Mutating a minibinder against a blue-light-activated protein

The surface our binder covers runs along a target helix, where methionine and leucine lie between acidic side chains, and extends to a neighbouring hydrophobic loop and the start of the chain. The target is a blue-light-activated protein from Alphaproteobacteria, or possibly one domain of it. The binder has 63 residues and meets it with two helices.

Target sequence: MARRLAEVGPAGQGETVLIVDDEPSVRMLVTEVLEDLGYTAIEAADSVAGLKVLQSDVRIDLLVTDVGLPGGMNGRQMADAGRERRPDLKVLFITAYAENAVLGSGHLHPGMQVLTKPFVLETLASRIKDLIAET

Starting binder: PTHRERNFARARRDLRSDQRRLAPLRRAEARGEGKGDPEFAVESARAVSNIPMILEFLRIVSE

This is the structural model for those sequences.
């Protein structure tokens, strides 16, 4: 019998999270956590696809993104671009190492947080819930 | 199969793949091969980082 990855907090409000990461395993793990929390997950593999969703009319309550995305924009640049249309967009950056220097936790805008890989799935779930609950 | 079942199977496959990749990378490292190669460092870091997260997923959902 499968167990939940996170404590239940059924959403029922249509909360939608965009996950952007070039590693399929990471996207899968994040999506599984989101679904256990009762949220809708939209996946993108790079910043081009992620920004396209952010510039659409689709509801996005939280962006979860790797900082070191391949191609054009990094995850911080993509988040900043997305906030032009979505000024209250919440962001959780997942980052592996030296990318922390790009973010600087003391210089993040309100509604942005950082989680370093490897992370505990329960910690990921807790951060996601906290960000979505912020007003 | 449900998407949880597909992802469980995928997670097991990914774990085996990362574990298989990591052992040869460590053996090559011990022989001095790939030292200083940025691609080798990235591959090693990803396998090291991903394995514990995948293991946690598999343990939780299989219990």
């Amino acid at each position: 019998m499968a167990r939940r990855l996170a404590e239940v907090g059924p959403a029922g409000q249509g909360e939608t999270v965009l996950i952007v990461d070039d590693e399929p395993s990471v996207r899968m793990l994040v999506t599984e956590v989101l679904e256990d929390l009762g949220y809708t997950a939209i996946e993108a593999a790079d910043s081009v696809a992620g920004l396209k969703v952010l510039q659409s009319d689709v509801r996005i309550d939280l962006l979860v993104t790797d900082v070191g995305l391949p191609g054009g924009m990094n995850g911080r640049q993509m988040a900043d671009a997305g906030r032009e249309r979505r000024p209250d967009l919440k962001v959780l950056f997942i980052t592996a190492y030296a990318e922390n220097a790009v973010l600087g936790s003391g210089h993040l805008h309100p509604g942005m947080q950082v989680l370093t890989k490897p992370f505990v799935l329960e910690t990921l779930a807790s951060r996601i819930k906290d960000l979505i609950a912020e007003t | 199969p449900t998407h949880r079942e597909r992802n469980f199977a995928r997670a097991r496959r990914d774990l085996r793949s990362d574990q298989r990749r990591l052992a040869p990378l460590r053996r090559a490292e011990a022989r001095g091969e790939g030292k200083g190669d940025p691609e080798f460092a990235v591959e090693s870091a990803r396998a090291v980082s991903n394995i514990p997260m995948i293991l946690e997923f598999l343990r939780i959902v299989s219990e």

All structures and outcomes here come from computation, not from experiment. Each trial mutates the parent, meaning the best design so far, and is compared with it.

1. So if I introduce I54L, does binding go down? Prediction: No, it goes up. In the binder's second helix, Ile54 only grazes target Ser25 and Leu29, whereas leucine settles against Leu29. The two side chains are the same size but branch at different points, so the gain probably comes from shape. I54L is carried forward.

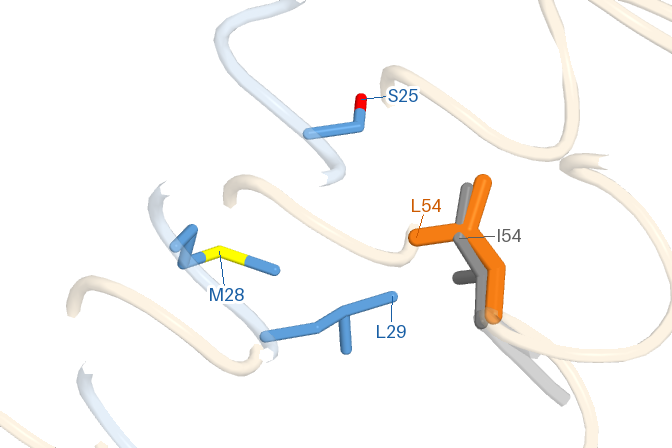
I54L beside target Ser25, Met28 and Leu29, with the old side chain gray, the new one orange and the target's residues blue. Only one of the repeated predictions is pictured each time, with dashes for its possible hydrogen bonds; the description keeps to bonds found in a majority of the models.

2. Does the variant with V42R and V61L outperform the parent at binding? Prediction: No, it underperforms badly. Both positions are in the second helix. Arg42 just brushes target Glu99, where valine had no lasting contact, and Leu61 gives up the packing of Val61 against target Leu5. Binder Arg4 also loses its hold on target Arg3 and Glu32. This pair alone cannot tell us which mutation is responsible.

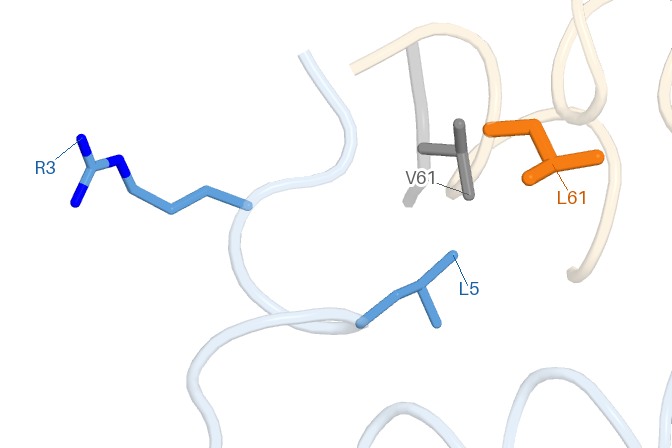
V61L with target Arg3 and Leu5.

3. Is binding impaired by V61L alone? Prediction: Yes, severely. Val61 rests against target Leu5 in the parent, but with leucine there the binder cannot be placed reliably. This mutation could therefore account for the previous result. In this parent, the Leu5 contact may help steady the end of the helix.

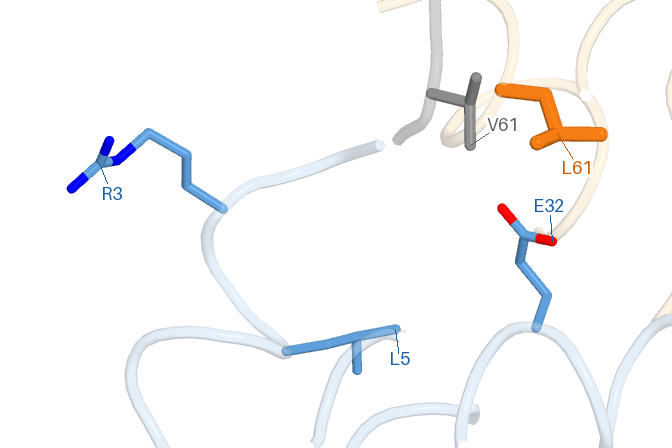
V61L with target Arg3, Leu5 and Glu32.

4. If I introduce D14Y, does binding go down? Prediction: No, it holds steady. Asp14, in the first helix, hydrogen-bonds to target Ser25. Tyrosine instead lies across target Pro24, Ser25 and Met28, while binder Arg10 loses its contacts with that proline. New packing seems to balance lost hydrogen bonds, and the parent stays.

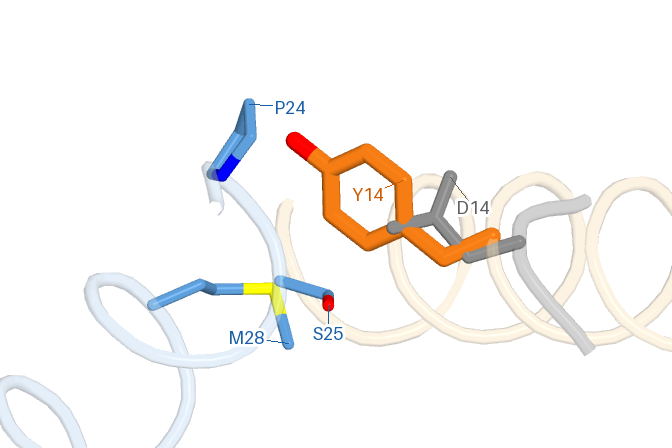
D14Y with target Pro24, Ser25 and Met28.

5. Does the variant with D14L and V61L outperform the parent? Prediction: No, they bind alike. Leu14 trades the hydrogen bond to target Ser25 for nonpolar contact with target Pro24 and Met28. Binder Asp18 takes over Ser25, though close to the like charge of target Glu23, and binder Arg21 pairs with that glutamate. Leu61 again loses target Leu5, and binder Arg4 loosens. Since V61L alone is so costly, D14L appears to compensate, but this pair is not kept.

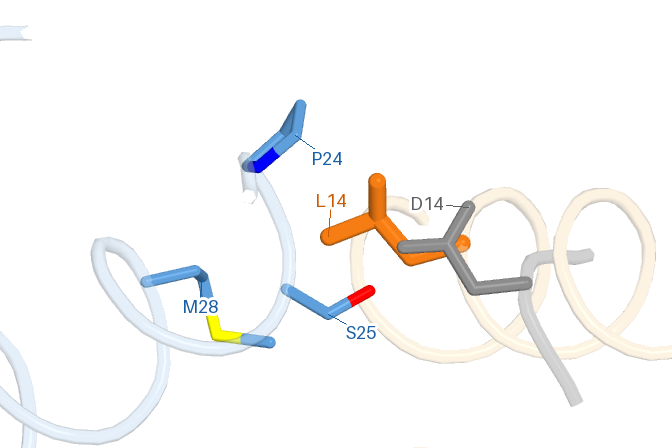
D14L with target Pro24, Ser25 and Met28.

6. Is binding impaired by R46K, F57H and E63Q together? Prediction: Yes, greatly. In the parent's second helix, Arg46 forms salt bridges with target Asp22 and Glu23, and Phe57 lies against target Leu5, Leu29 and Glu32. The binder's terminal Glu63 skims target Arg3. The variant yields no trustworthy arrangement, so we have no new contacts to explain the loss.

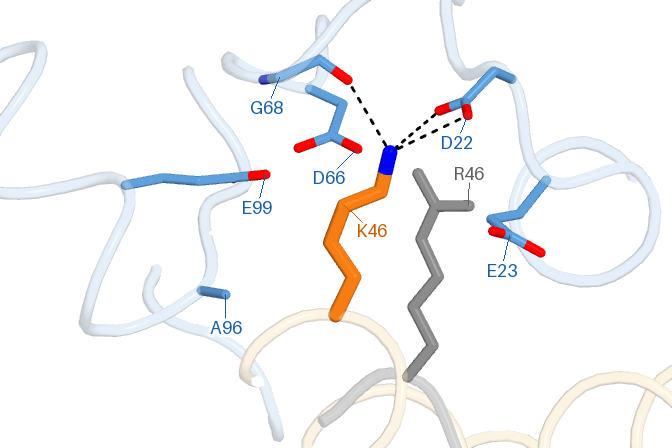
R46K with target Asp22, Glu23, Asp66, Gly68, Ala96 and Glu99.

7. So if I introduce V42R, R46K and E63Q, does binding go down? Prediction: No, it stays level. Lys46 keeps the salt bridge to target Asp22 and still leans on Glu23, though without that bridge. Gln63 makes a backbone hydrogen bond to target Arg3, and position 42 still has no steady partner. The parent stays. Tolerance of R46K and E63Q here casts suspicion on F57H in trial 6, without isolating it.

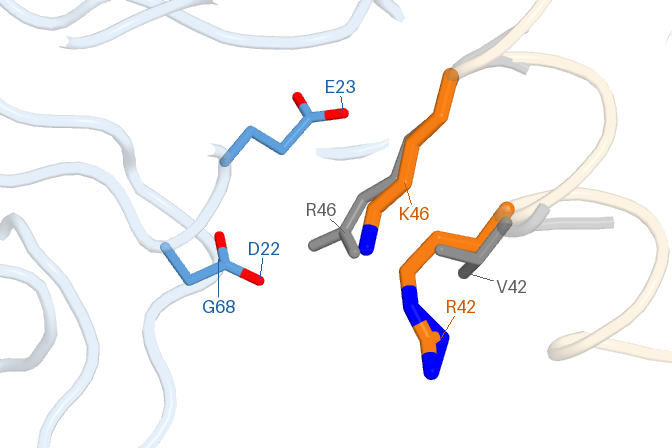
R46K and V42R with target Asp22, Glu23 and Gly68.

8. Does the variant with R4F and E63K bind better than the parent? Prediction: No, it underperforms by a wide margin. Early in the first helix, binder Arg4 bridges to target Glu32 and Asp36 and hydrogen-bonds to the backbone of target Arg3. A phenylalanine side chain can do neither and finds no steady contact. Lys63 loses the faint touch on target Arg3, and binder Phe57 shifts from target Leu5 to Leu121. Lost charge pairing is a plausible cause, but either mutation may contribute.

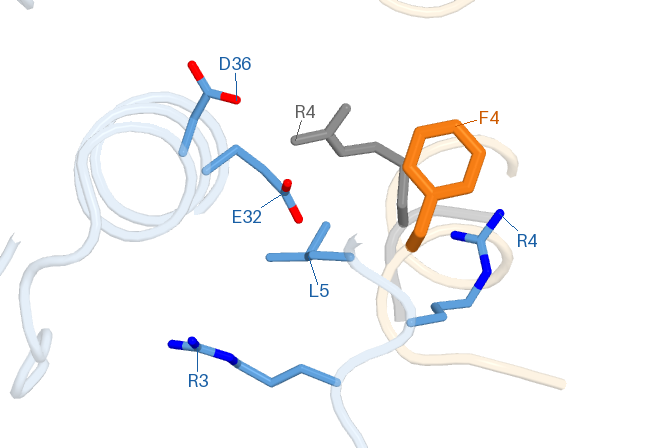
R4F with target Arg3, Arg4, Leu5, Glu32 and Asp36.

9. Is binding impaired by N7V? Prediction: No, it's preserved. Asn7, in the first helix, sits against target Met28 and Glu32 and hydrogen-bonds to the latter. Valine keeps the packing without the bond, which suggests that filling this space may be enough. The parent is unchanged.

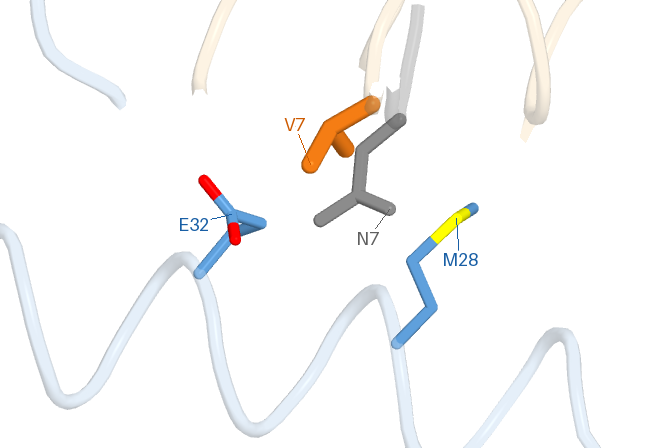
N7V with target Met28 and Glu32.

10. If I introduce R10L, A11L and E63K, does binding go down? Prediction: Yes, it drops sharply. In the first helix, Arg10 hydrogen-bonds to the backbone of target Pro24 and lies along that proline and Met28. Ala11 hardly reaches target Met28, and Glu63 hardly reaches target Arg3. The variant has no dependable docked position. A lost hydrogen bond, crowding at position 11 and the reversed terminal charge are all possible causes that the contacts cannot separate.

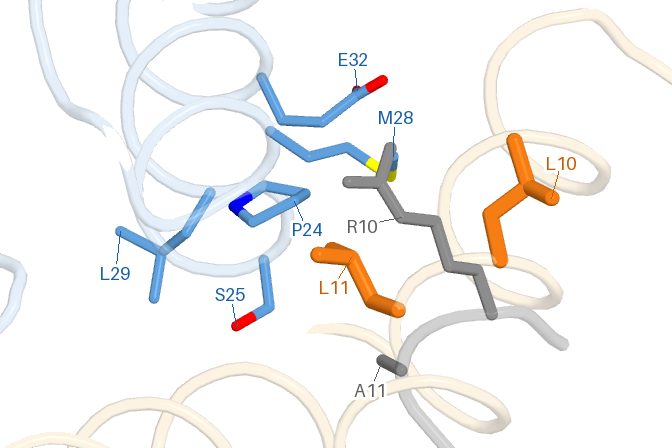
R10L and A11L with target Pro24, Ser25, Met28, Leu29 and Glu32.

11. Does the variant with D14L, P24G and V42R outperform the parent at binding? Prediction: Yes, it outperforms. Leu14 again exchanges the Ser25 bond for packing against target Pro24 and Met28, with binder Asp18 reaching target Ser25 and binder Arg21 reaching target Glu23. Arg42, unlike valine, bridges to target Asp22 and hydrogen-bonds to the backbone of target Gly68. The binder's own position 24, in the first helix, has no steady contact as proline or glycine. Nonpolar cover and charge pairing probably both help, though no single mutation can take the credit. All three are carried forward.

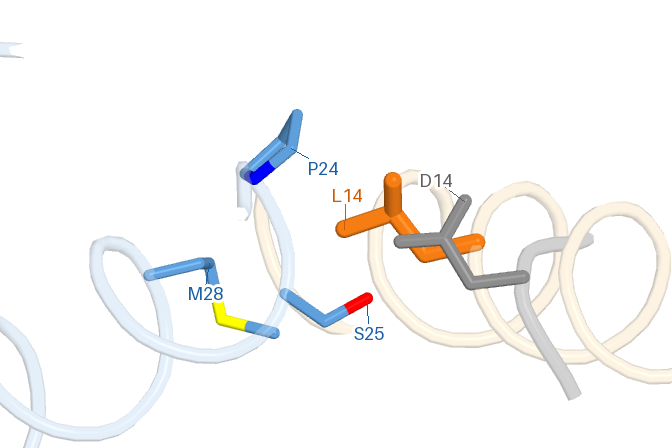
D14L with target Pro24, Ser25 and Met28.

12. Is binding impaired by E63N? Prediction: No, it's preserved. In this parent, Glu63 rests against target Arg3 in a salt bridge, and asparagine lets go of it. A charge pair at a mobile chain end may simply be worth little. The parent keeps Glu63.

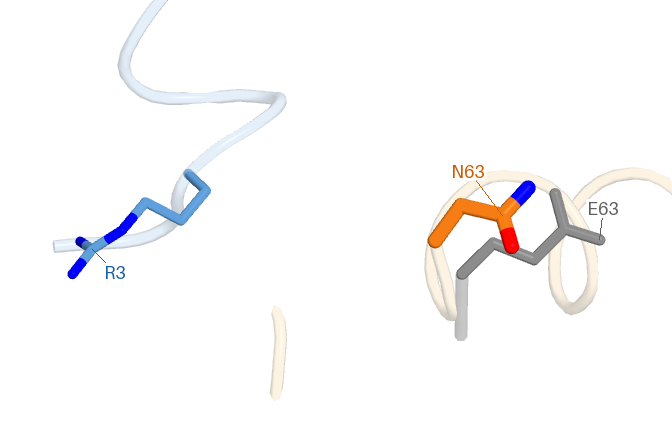
E63N with target Arg3.

13. So if I introduce L14M and L54F, does binding go down? Prediction: Yes, it drops steeply. Met14 keeps target Pro24 and Met28 and adds Ser25, while Phe54 keeps target Ser25 and Leu29 and adds Met28. Meanwhile, binder His3 and Arg4 lose hydrogen bonds to target Glu32 and Arg3, respectively. Touching more need not mean fitting better: the longer methionine or the bulkier ring may nudge the helices out of position.

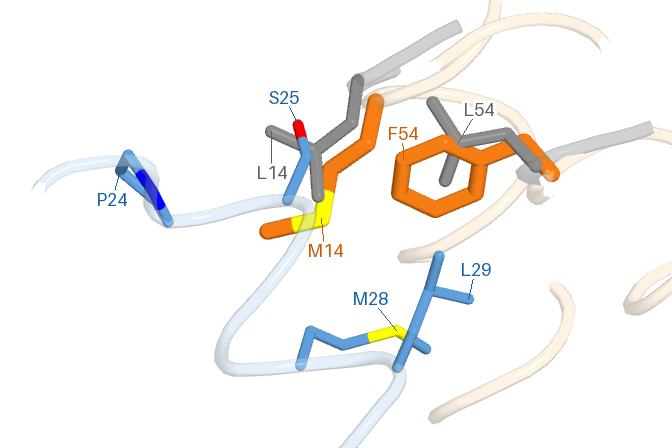
L14M and L54F with target Pro24, Ser25, Met28 and Leu29.

14. Does the variant with R46Y and S49Q outperform the parent at binding? Prediction: No, it underperforms. Arg46 now bridges to target Asp22, Glu23 and Asp66, whereas tyrosine merely leans on Glu23. A helical turn away, Gln49 makes fuller contact with target Lys117 and Pro118 than serine does, but binder His3 and Arg4 again lose hydrogen bonds. Removing a positive charge from an acidic cluster is the likeliest cost, although the mutations are not separated.

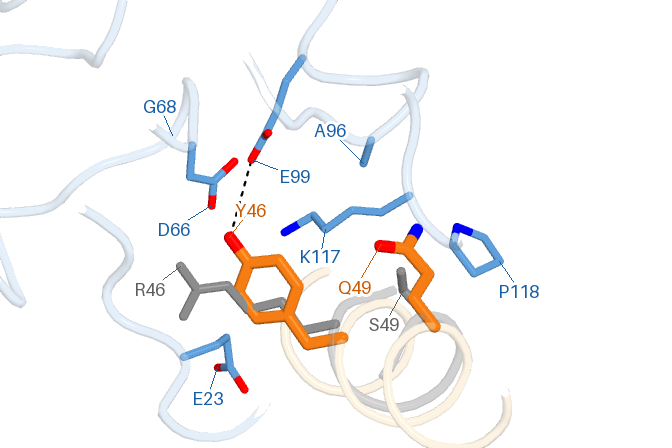
R46Y and S49Q with target residues including Glu23, Asp66, Lys117 and Pro118.

15. Is binding impaired by R4M, L14K and L54Q? Prediction: Yes, heavily. These mutations remove the charge that pairs with target Glu32 and Asp36, and put polar groups where leucines cover target Pro24, Ser25, Met28 and Leu29. Any of them could plausibly hurt, but the modelled complex is too uncertain to show what the new side chains do.

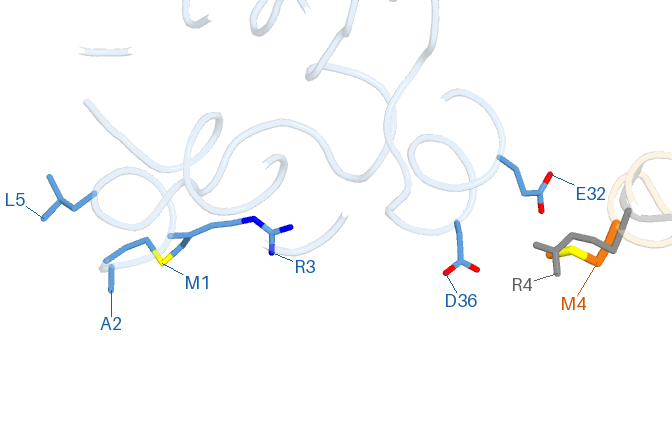
R4M with target Met1, Ala2, Arg3, Leu5, Glu32 and Asp36.

16. If I introduce F57E, does binding go down? Prediction: No, it holds steady. Phe57 spreads over target Leu5, Met28, Leu29, Glu32 and Leu121. Glutamate keeps Leu29 and gains a salt bridge to target Arg3, but sits near the negative Glu32, and binder His3 and Arg4 lose hydrogen bonds. The new bridge may repay some of this, yet the contacts do not fully explain the tie. The parent keeps Phe57.

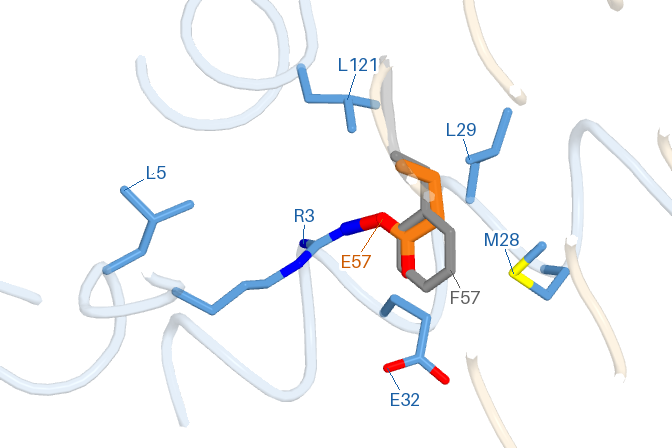
F57E with target Arg3, Leu5, Met28, Leu29, Glu32 and Leu121.

17. Does the variant with R46K and V61L outperform the parent at binding? Prediction: Yes, it outperforms. Lys46 retains the bridges to target Asp22 and Glu23 but not Asp66. Val61 by now only grazes target Ala2 and Leu5, so Leu61, with no steady contact, may give up less than in trial 3. Binder Phe57 and Ile60 gain packing against target Met1, while binder His3 and Arg4 lose polar contacts. That packing may explain the gain, though we cannot assign it to either mutation. Both are carried forward.

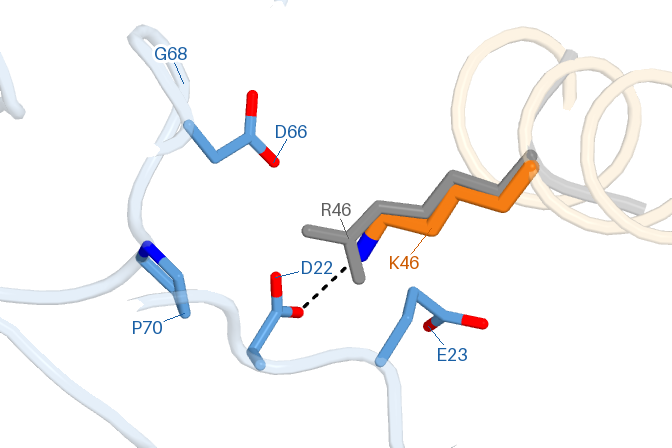
R46K with target Asp22, Glu23, Asp66, Gly68 and Pro70.

18. Is binding impaired by V48A and E63Q? Prediction: No, it's preserved. Neither position 48, in the second helix, nor the terminal residue holds the target before or after. Binder Lys46 loses its bridge to target Glu23, and binder Phe57 leaves target Met1, with little apparent cost. The parent stays.

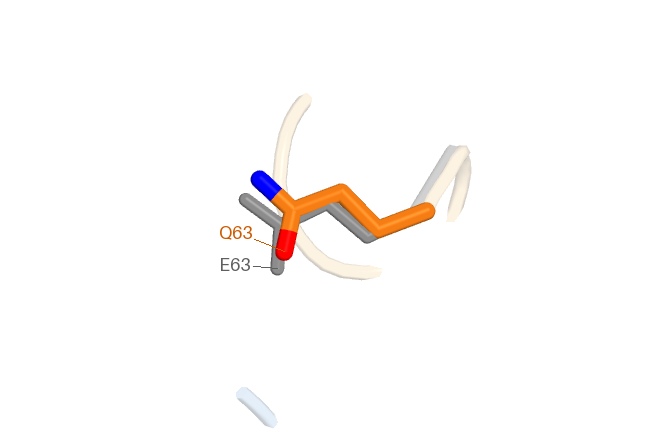
E63Q, with no target residue near enough to draw.

The best design overall comes from trial 17 and carries D14L, P24G, V42R, R46K, I54L and V61L. Its interface is modelled with confidence, and it is predicted to bind far better than the start.

Final binder: PTHRERNFARARRLLRSDQRRLAGLRRAEARGEGKGDPEFARESAKAVSNIPMLLEFLRILSE

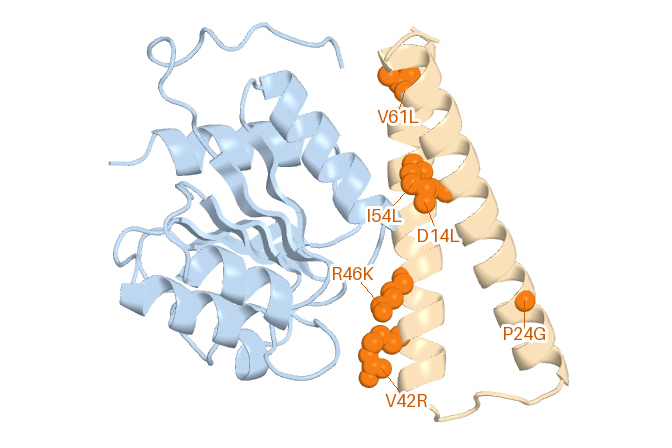
The final complex, with the target pale blue, the binder pale orange and the side chains that differ from the start as orange spheres.

So what does this target want from a binder? At the centre, the predictions favor medium-sized nonpolar side chains: Leu14 over target Pro24 and Met28, and Leu54 against target Ser25 and Leu29. At the target's acidic Asp22 and Glu23, they favor a positive charge at position 46, either lysine or arginine. Binder Arg21 and Asn50 also engage Glu23, and binder Asp18 hydrogen-bonds to target Ser25. Arg42 is retained but is not among the final contacts.

Binder Pro52, Met53 and Glu56 cover the target from Pro118 to Leu121, although no trial tests them. Binder Asn7 and Arg10 lie along the target helix, Phe57 spans that helix and target Leu121, and Ile60 joins Phe57 against target Met1. Valine is tolerated at position 7 and glutamate at 57, while the effect of leucine at 61 depends on the rest of the design.

The predictions disfavor combinations that swap both central leucines for larger or polar residues, remove the charge at 46, or put histidine at 57. They also disfavor those that make binder Arg4 or Arg10 nonpolar or place lysine at 63. Each of these warnings rests on mutations made together, so it applies most firmly to the combination tried.